# Edits to a minibinder against a Eubacteriales exo-alpha-sialidase

Target exo-alpha-sialidase sequence, possibly one domain of the protein: MPQIQKMVQHGEGGYAMYRVPGLIVTTRGTLLVYYEGRQEDLQRRTLLCRRSEDGGKTFAPQQILKDSENGRMVHNPLMLTAPDGRILFFWMEDYKRLFVQESFDDGKSFGSCRELTCLVEQWKPVYPWNVFAVAPGHAICTQNGQLVVPLWMSRGVNAHRPACFACLYSDNNGLIWQRGDIVDGSPEITDPTEASVTECSDGTLLATMRHGTLGVRQRAFVRGTADCWQKAQLNPGLPDPVCAGALARLEDGRLLFSNCAYGDAPAVELEKSGDTIQWSRDARQNLTLRFSADDGGTWSGGVLIEQQAGYSDLAVSVDQQMIFCFFESGWIDGDCIYNESLALARIAVEELS

Starting minibinder sequence, 86 residues: MLEFIRRKKAEAEREGRGNPEKVKEILEEIKKAIEEEGIKNSEASRGVEIVFKIYAQFVKNTEDEEVKEAPAELLPVIAHIQLWVL

Modelled complex:
């Protein structure tokens, strides 16, 4: 059974709510969990972090990574662990600007800030975006040392649709970043957005993508490389509401996937038979951890983590014995985006099978 | 802001049946109000729920061939509201 602990609760620490969970495990085995603290004014967000050196059993006091100021909203914290032990911390401003900071002390502090917005601006000749954000959750370093940072871009004016998924990637430890291939919408998957990326056993990438395709409650995936994606596909065996999910991998080659395993929240156009239309506020049910032993071809029946849930992210301990899932937990007034807390589940790898 | 959005839902129920331009106008009014006045964190989810219900009610009741294409025109407005509310 998952061991679940509450990490932060709405109303604590001066924040009305906590959302957008992400986590990494550093090369030294330190667990960092990071998230948004939201004031009652939704434009007043603070990026926050807690640090554990004992496998998520105890945590240091919450620290502020970045605060909103001068009417500018910070959001979407995302981290990756570089192979040299540096931690890269990405964050957004007003869905228009992208920044990165680095830690050289295992996540105890973060250094000066660089703006990377110009890289994303250079997509505009082929994709004329108006707003964008890095994905919630984490970014990765592949076995060959490539850094891969998932993001979404939208052509909608101050709107998250119509949208696409893409990555920034670096083959030189973050010195130079490249713009990857774009996974744009199609009739079958209209707006791929918030994604999570992992590396398959053959060195190719698998990404899972949130999408709001009307009438579709099946999880979308795409395979390839950061610079060349195949056609995105739905997995009919994986029910999925409109919600971020996460991918990770074990060193033994198994992939891990978390999402709310619920497909009965129909889009409006699905309900010609008189079925009840269920809008998205109660659709983020049954957060489930699954594994795949065939690089995402088929997935296990799963381990239930939480019935009233939301976004989730995944990481694996350095010794490969523990899976961490950091997630939005509990619903206030039956509302999956007005969550009670953020929680951490610890799941022993031996419990997967 | 939530009471304003509720009044707009009632307006859509009275005046939006078979009238996609009226529904679009109502959603644009909600969008503008949120941009200008903001919405509280405690009200944001309920506000989005009502916006989605306005859209869902319209789509569910649309039978006219010319009106059937209007739902796709509303998605960008809904996406805008969702971005700044959620």
């Amino acid at each position: 059974m998952p061991q679940i602990q509450k990490m932060v609760q709405h109303g604590e620490g001066g924040y009305a709510m906590y959302r957008v969970p992400g986590l990494i495990v550093t090369t030294r085995g330190t667990l960092l969990v990071y998230y948004e603290g939201r004031q009652e004014d939704l434009q007043r967000r603070t990026l926050l972090c807690r640090r554990s050196e004992d496998g998520g059993k105890t945590f240091a006091p919450q620290q502020i990574l970045k605060d909103s100021e001068n009417g500018r909203m910070v959001h979407n914290p995302l981290m990756l662990t570089a192979p040299d032990g540096r931690i890269l911390f990405f964050w957004m401003e007003d869905y228009k600007r992208l920044f990165v900071q680095e830690s050289f002390d295992d996540g105890k502090s973060f250094g000066s800030c660089r703006e990377l917005t110009c890289l994303v601006e250079q997509w505009k000749p082929v994709y004329p975006w108006n707003v964008f954000a890095v994905a919630p959750g984490h970014a990765i370093c592949t076995q060959n040392g490539q850094l891969v940072v998932p993001l979404w871009m939208s052509r909608g004016v101050n709107a998250h649709r119509p949208a696409c998924f893409a990555c920034l990637y670096s083959d030189n430890n973050g010195l130079i970043w490249q713009r990857g291939d774009i996974v744009d919408g199609s009739p079958e998957i209209t707006d791929p957005t918030e994604a999570s990326v992992t590396e398959c056993s053959d060195g190719t990438l698998l990404a899972t993508m949130r999408h709001g395709t009307l009438g579709v409650r099946q999880r979308a995936f795409v395979r390839g490389t950061a610079d060349c994606w195949q056609k995105a596909q739905l997995n009919p065996g994986l029910p999925d509401p409109v919600c971020a999910g996460a991918l990770a991998r074990l060193e033994d080659g198994r992939l891990l996937f978390s999402n709310c395993a619920y497909g009965d929240a129909p889009a409006v156009e699905l309900e010609k038979s008189g079925d009840t239309i269920q809008w998205s506020r109660d659709a983020r049910q049954n957060l489930t951890l699954r594994f795949s032993a065939d690089d995402g071809g088929t997935w296990s029946g799963g381990v239930l983590i939480e019935q009233q849930a939301g976004y989730s992210d995944l990481a694996v301990s350095v010794d490969q014995q523990m899976i961490f899932c950091f997630f939005e937990s509990g619903w206030i007034d039956g509302d999956c985006i007005y969550n009670e807390s953020l929680a951490l589940a610890r799941i022993a790898v031996e419990e997967l099978s | 802001m939530l009471e304003f959005i509720r009044r707009k839902k009632a307006e859509a129920e009275r005046e939006g049946r078979g009238n996609p331009e009226k529904v679009k106008e109502i959603l644009e009014e909600i969008k503008k109000a949120i941009e200008e006045e903001g919405i509280k964190n405690s009200e944001a989810s309920r506000g989005v729920e009502i916006v989605f219900k306005i859209y869902a009610q319209f789509v569910k009741n649309t039978e006219d061939e010319e009106v059937k294409e209007a739902p796709a025109e509303l998605l960008p407005v809904i996406a805008h509201i969702q971005l700044w509310v959620l």

The site combined exposed hydrophobic target residues, including Leu42, Tyr95, Trp279 and Ile337, with charged ones such as Arg38, Glu40 and Arg281. The binder met it with helix 3, the preceding loop, helix 4 and the C-terminus. All structures and effects on binding were computed rather than measured. Each mutant was built on and compared with the baseline, the best design up to that point.

## R46I and V59M

Predicted affinity for the R46I, V59M mutant went down. In helix 3, binder Arg46 had rested against target Arg281 despite their like charges, while binder Val59 made no consistent contact. Removing the apparent repulsion brought no net benefit in this pair, and the mutant could not be placed reliably. Neither edit could be blamed alone.

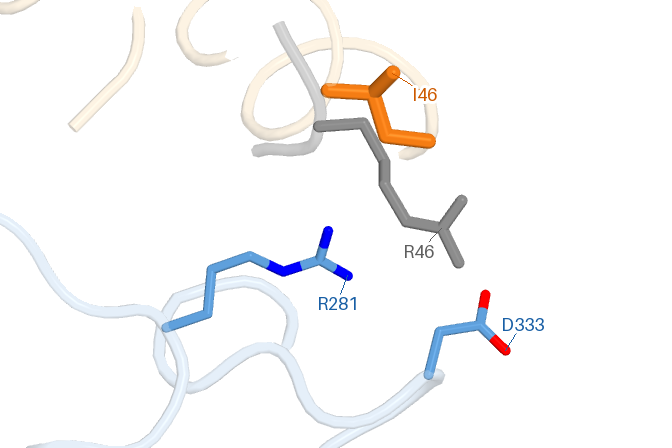
R46I is shown near target Arg281 and Asp333, with the old side chain gray, the new one orange and target residues blue. Dashes in these pictures mark polar contacts in a single prediction; the text counts only contacts that most of the models share.

## L75E

Relative to the baseline, L75E neither raised nor lowered modelled affinity. Binder Leu75, in helix 4, had no stable partner, whereas glutamate formed a salt bridge with target Arg161. The cost of desolvating the charges may have offset their attraction. The edit was not kept.

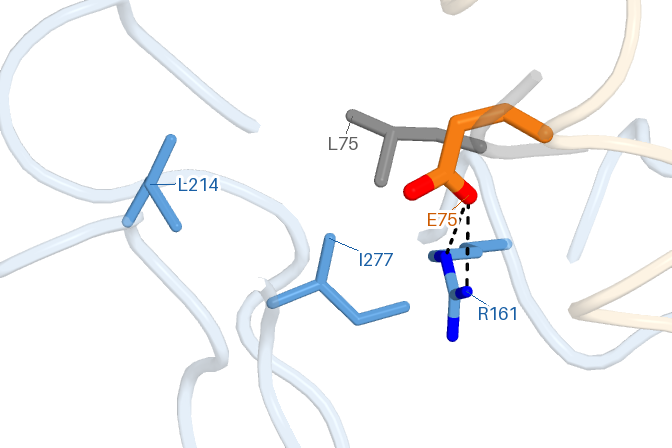
L75E is shown with target Arg161, Leu214 and Ile277.

## H80Y

With H80Y, predicted binding got worse. Binder His80, in helix 4, had lain against target Asn158 and hydrogen-bonded to its backbone. The longer tyrosine may have been unable to reproduce that geometry, although the mutant gave no dependable pose to confirm this.

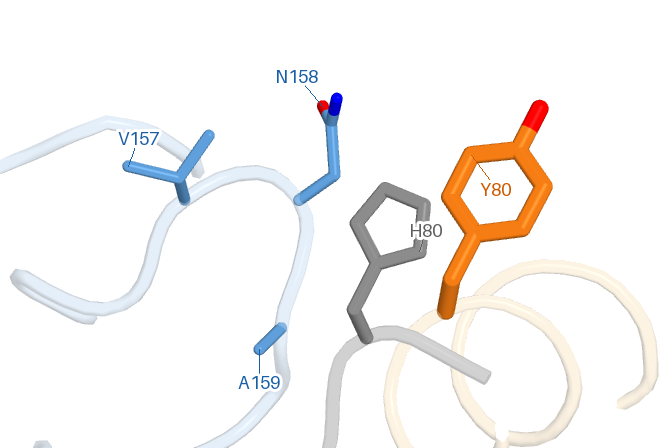
H80Y is shown with target Val157, Asn158 and Ala159.

## E49F

Predicted affinity for the E49F mutant fell sharply. Binder Glu49, in helix 3, had contacted target Trp279 and formed a salt bridge with target Arg281. Phenylalanine left the binder's placement uncertain, plausibly because it removed the charge pairing and added a bulky ring.

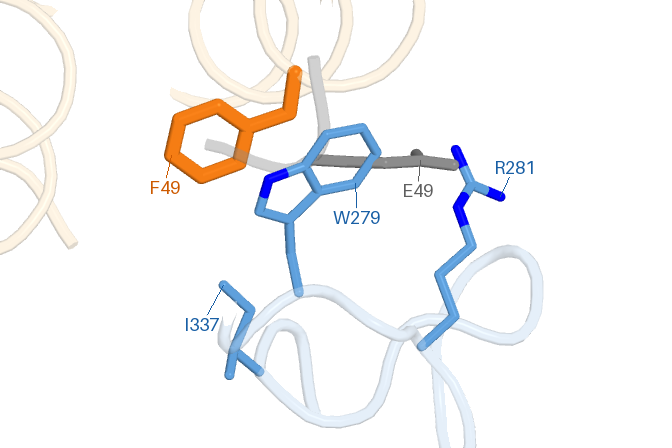
E49F is shown with target Trp279, Arg281 and Ile337.

## F52L and L86I

Together, F52L and L86I left computed affinity about level with the baseline. In helix 3, binder Leu52 kept the phenylalanine's contact with target Trp279 and added target Ile277. At the C-terminus, binder Ile86 preserved a backbone hydrogen bond to target Arg38 and reached target His160. The added packing brought no evident advantage, and neither edit was retained.

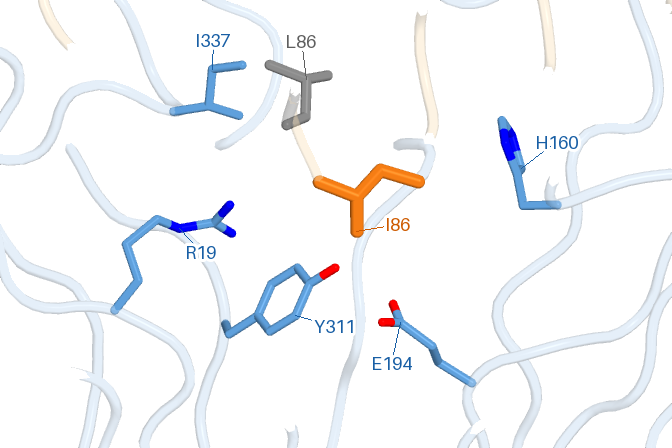
L86I is shown with target Arg19, His160, Glu194, Tyr311 and Ile337.

## S42L and Q82L

With S42L and Q82L, modelled binding got much worse. Binder Ser42, in the loop, had touched target Tyr338 and made a backbone hydrogen bond to target Glu40. Binder Gln82, in helix 4, had leaned on target His160. No reliable complex emerged. Leucine may have crowded the loop or suited position 82 poorly, but the effects could not be separated.

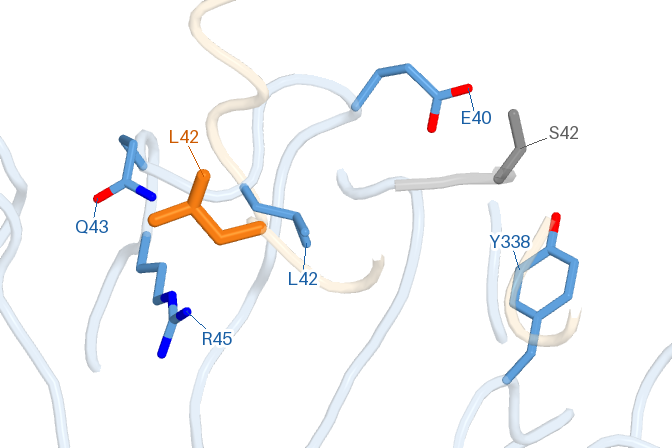
S42L is overlaid on the earlier design's pose, with target Glu40, Leu42, Gln43, Arg45 and Tyr338.

## F52W and A56M

Predicted affinity for the F52W, A56M mutant dropped steeply. Binder Phe52 and Ala56, a turn apart in helix 3, had contacted target Trp279 and Val268, respectively. Enlarging both may have overfilled the space along this face, though the mutant's pose was too uncertain to locate any clash.

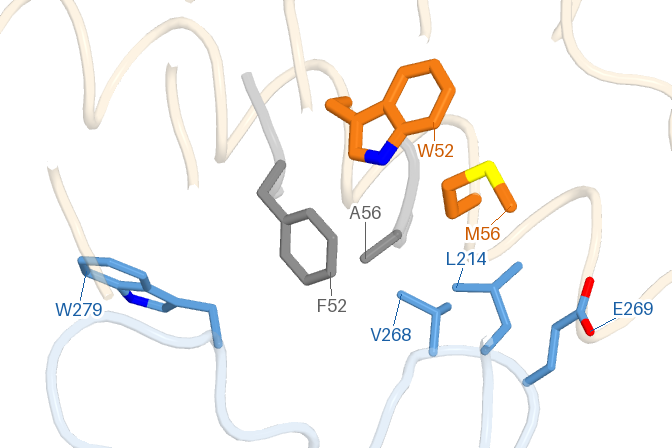
F52W and A56M are overlaid on the earlier design's pose, with target Leu214, Val268, Glu269 and Trp279.

## L75E and W84L

Relative to the baseline, L75E with W84L greatly raised predicted affinity, and both edits were carried forward. In helix 4, binder Trp84 had contacted only target Gln43. In a shifted pose, Leu84 nestled against target Leu42, Gln43 and Met73, and its backbone hydrogen-bonded to target Arg38 and Arg45. Binder Glu75 hydrogen-bonded to target Ser273.

Elsewhere, binder Arg46 gained a hydrogen bond to the backbone of target Asp333, binder Phe52 reached target Leu270, and binder Gln82 moved from target His160 to Thr276. Because L75E alone had been neutral, W84L probably drove the gain, perhaps by letting the helix end sit more snugly. Cooperation between the edits was not excluded.

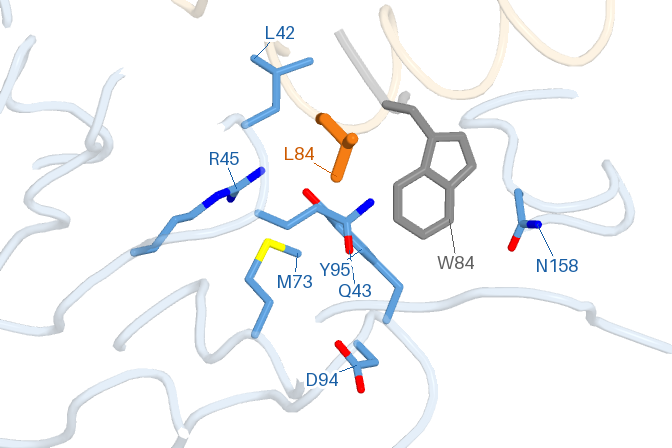
W84L is shown with target residues including Leu42, Gln43, Arg45 and Met73.

## V85L

With V85L, predicted binding got better, and this mutant became the baseline. At the end of helix 4, binder Leu85 kept valine's contact with target Ile337 and its backbone hydrogen bond to target Arg19, but lost target Arg38 and Trp279. Meanwhile, binder Ala44 gained contact with target Leu42, and binder Glu49 and Phe52 with target Trp279. The benefit may therefore have come from better seating of helix 3.

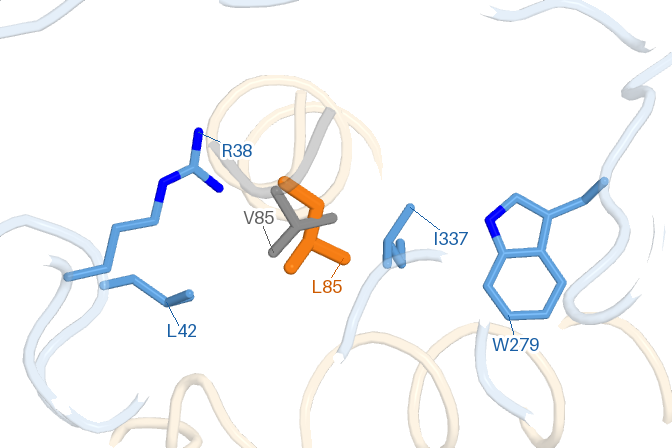
V85L is shown with target Arg38, Leu42, Trp279 and Ile337.

## L86R

Computed affinity for the L86R mutant went far down. The binder's terminal Leu86 had packed against target Trp152 and His160. Arginine formed a salt bridge with target Glu194, but lost Trp152 and approached the positive charge of target Arg210. The pose shifted, and binder Asn41 and Ser42 lost backbone hydrogen bonds to target Glu40. Repulsion and lost contacts probably outweighed the new ion pair.

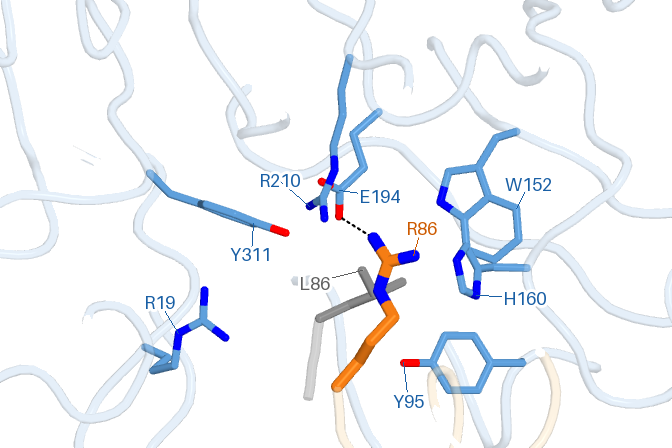
L86R is shown with target residues including Trp152, His160, Glu194 and Arg210.

## F52L

On its own, F52L greatly lowered modelled affinity relative to the baseline. Binder Phe52 had by now spanned target Leu270, Ile277 and Trp279, whereas leucine met target Val268 and Trp279. The same edit had been tolerated alongside L86I in the starting design, suggesting that the ring mattered more after the pose shifted.

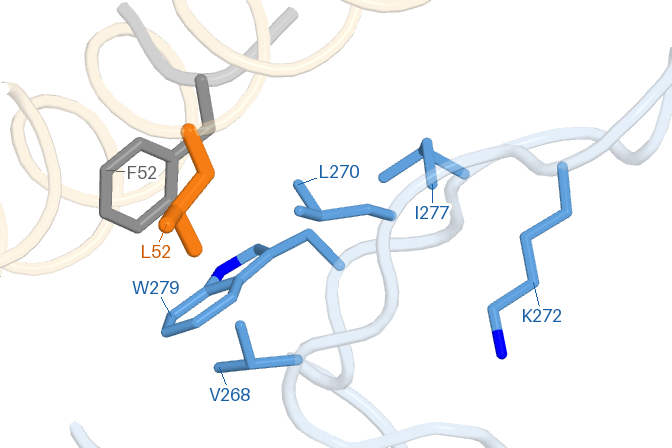
F52L is shown with target Val268, Leu270, Lys272, Ile277 and Trp279.

## L83V

With L83V, predicted binding got far worse. Binder Leu83, in helix 4, had filled a pocket lined by target Tyr95, Trp152, Asn158, Ala159 and His160, with a backbone hydrogen bond to Tyr95. The mutant had no well-defined placement. Valine, shorter and less favorable in helices, probably could not fill the pocket.

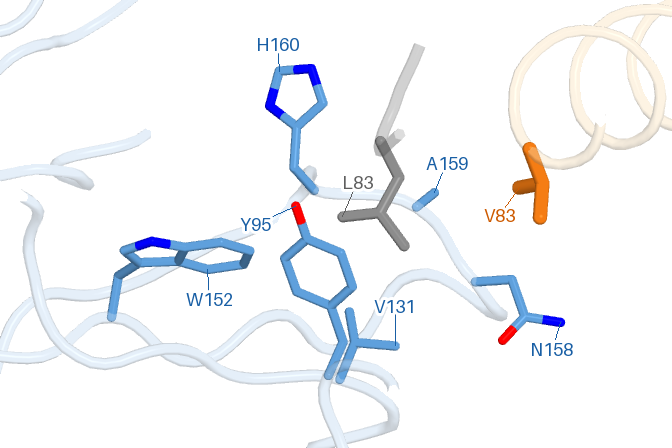
L83V is overlaid on the earlier design's pose, with target Tyr95, Val131, Trp152, Asn158, Ala159 and His160.

## F52H

Predicted affinity for the F52H mutant stayed about the same, and the baseline was retained. Binder His52 exchanged phenylalanine's hydrophobic contacts for one with target Glu271, while binder Ser45 gained hydrogen bonds to target Arg281. These polar contacts may have compensated for the lost packing in a way that leucine's contacts had not.

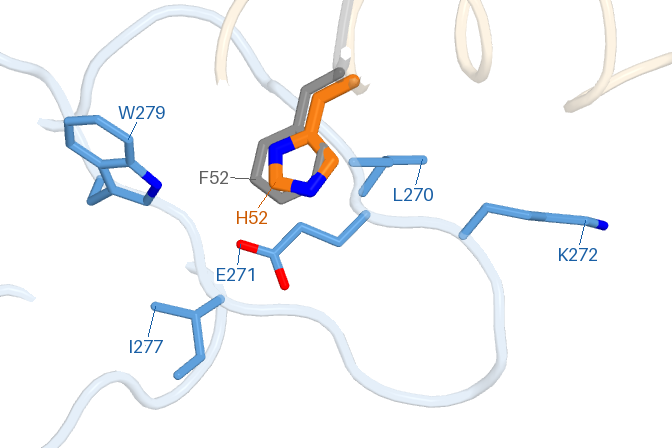
F52H is shown with target Leu270, Glu271, Lys272, Ile277 and Trp279.

## Y55E

Relative to the baseline, Y55E lowered computed affinity. Neither residue at this helix 3 position touched the target consistently, so direct contacts did not explain the result. Binder Glu49 lost its contact with target Trp279, hinting at an indirect effect on the helix.

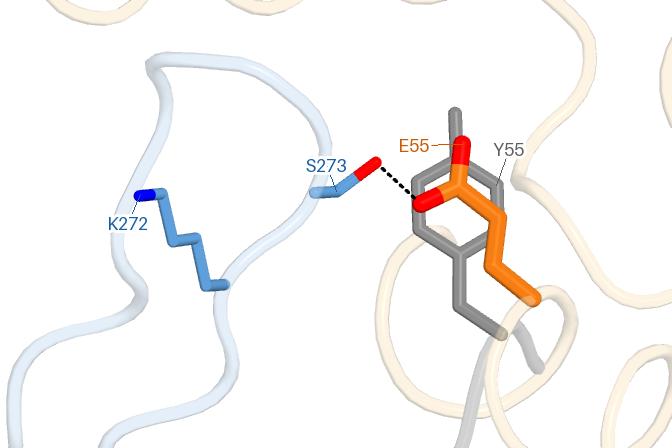
Y55E is shown with target Lys272 and Ser273.

## E49D and L84M

With E49D and L84M, modelled binding got much worse. The shorter binder Asp49 kept the salt bridge to target Arg281 but no longer packed against it or target Trp279. Binder Met84 only grazed target Leu42 and Arg45, losing leucine's contacts with target Gln43 and Met73. The pose shifted, separating binder Ala44 and Ile81 from target Leu42. Either edit, or both, could have been responsible.

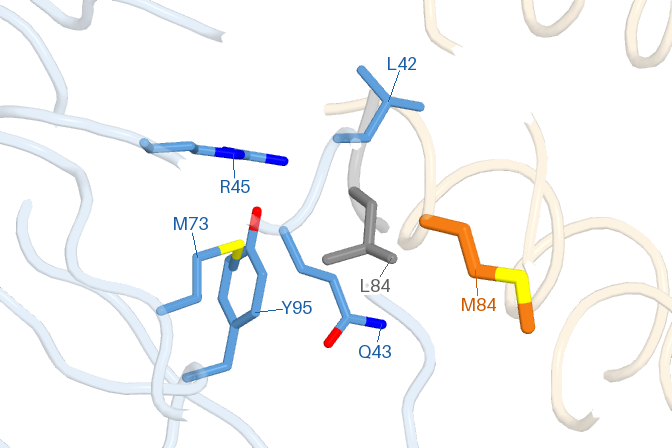
L84M is shown with target Leu42, Gln43, Arg45, Met73 and Tyr95.

## The final design

The best design carried L75E, W84L and V85L. Its interface was modelled with confidence, and its predicted binding was far better than that of the start.

Final sequence: MLEFIRRKKAEAEREGRGNPEKVKEILEEIKKAIEEEGIKNSEASRGVEIVFKIYAQFVKNTEDEEVKEAPAELEPVIAHIQLLLL

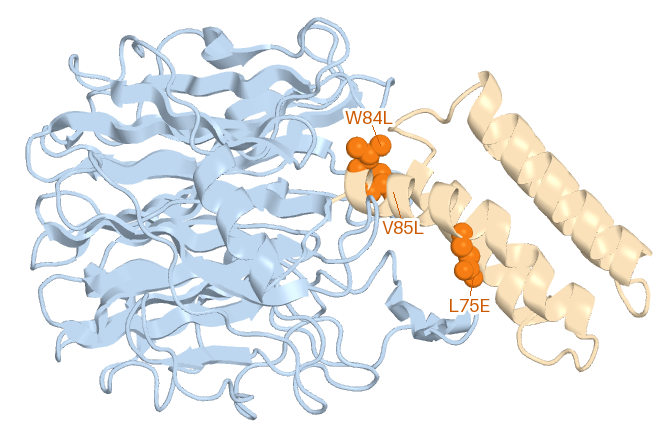
The final complex is shown with the target pale blue, the binder pale orange and the L75E, W84L and V85L side chains as orange spheres.

## What the target wants from a binder

The predictions favored leucines at binder positions 83 to 86. Leu83 filled the pocket by target Tyr95 and Trp152, Leu84 covered target Leu42 and Met73, Leu85 met target Ile337, and Leu86 lay against target Trp152 and His160. The backbone of this segment supplied hydrogen bonds to target Arg19, Arg38 and Arg45.

In helix 3, they favored glutamate at position 49, combining charge pairing with packing, and a modestly sized ring, phenylalanine or histidine, at position 52. Binder Tyr55 and His80 were preferred to the replacements tried, and the loop at binder Asn41 and Ser42 held target Glu40 through hydrogen bonds.

The predictions argued against a shorter side chain at binder position 83, a bulky ring at 84, a positive charge at 86, phenylalanine at 49 and enlarging 52 and 56 together. An added salt bridge was not enough to improve predicted binding, which appeared to depend more on how well the side chains fitted.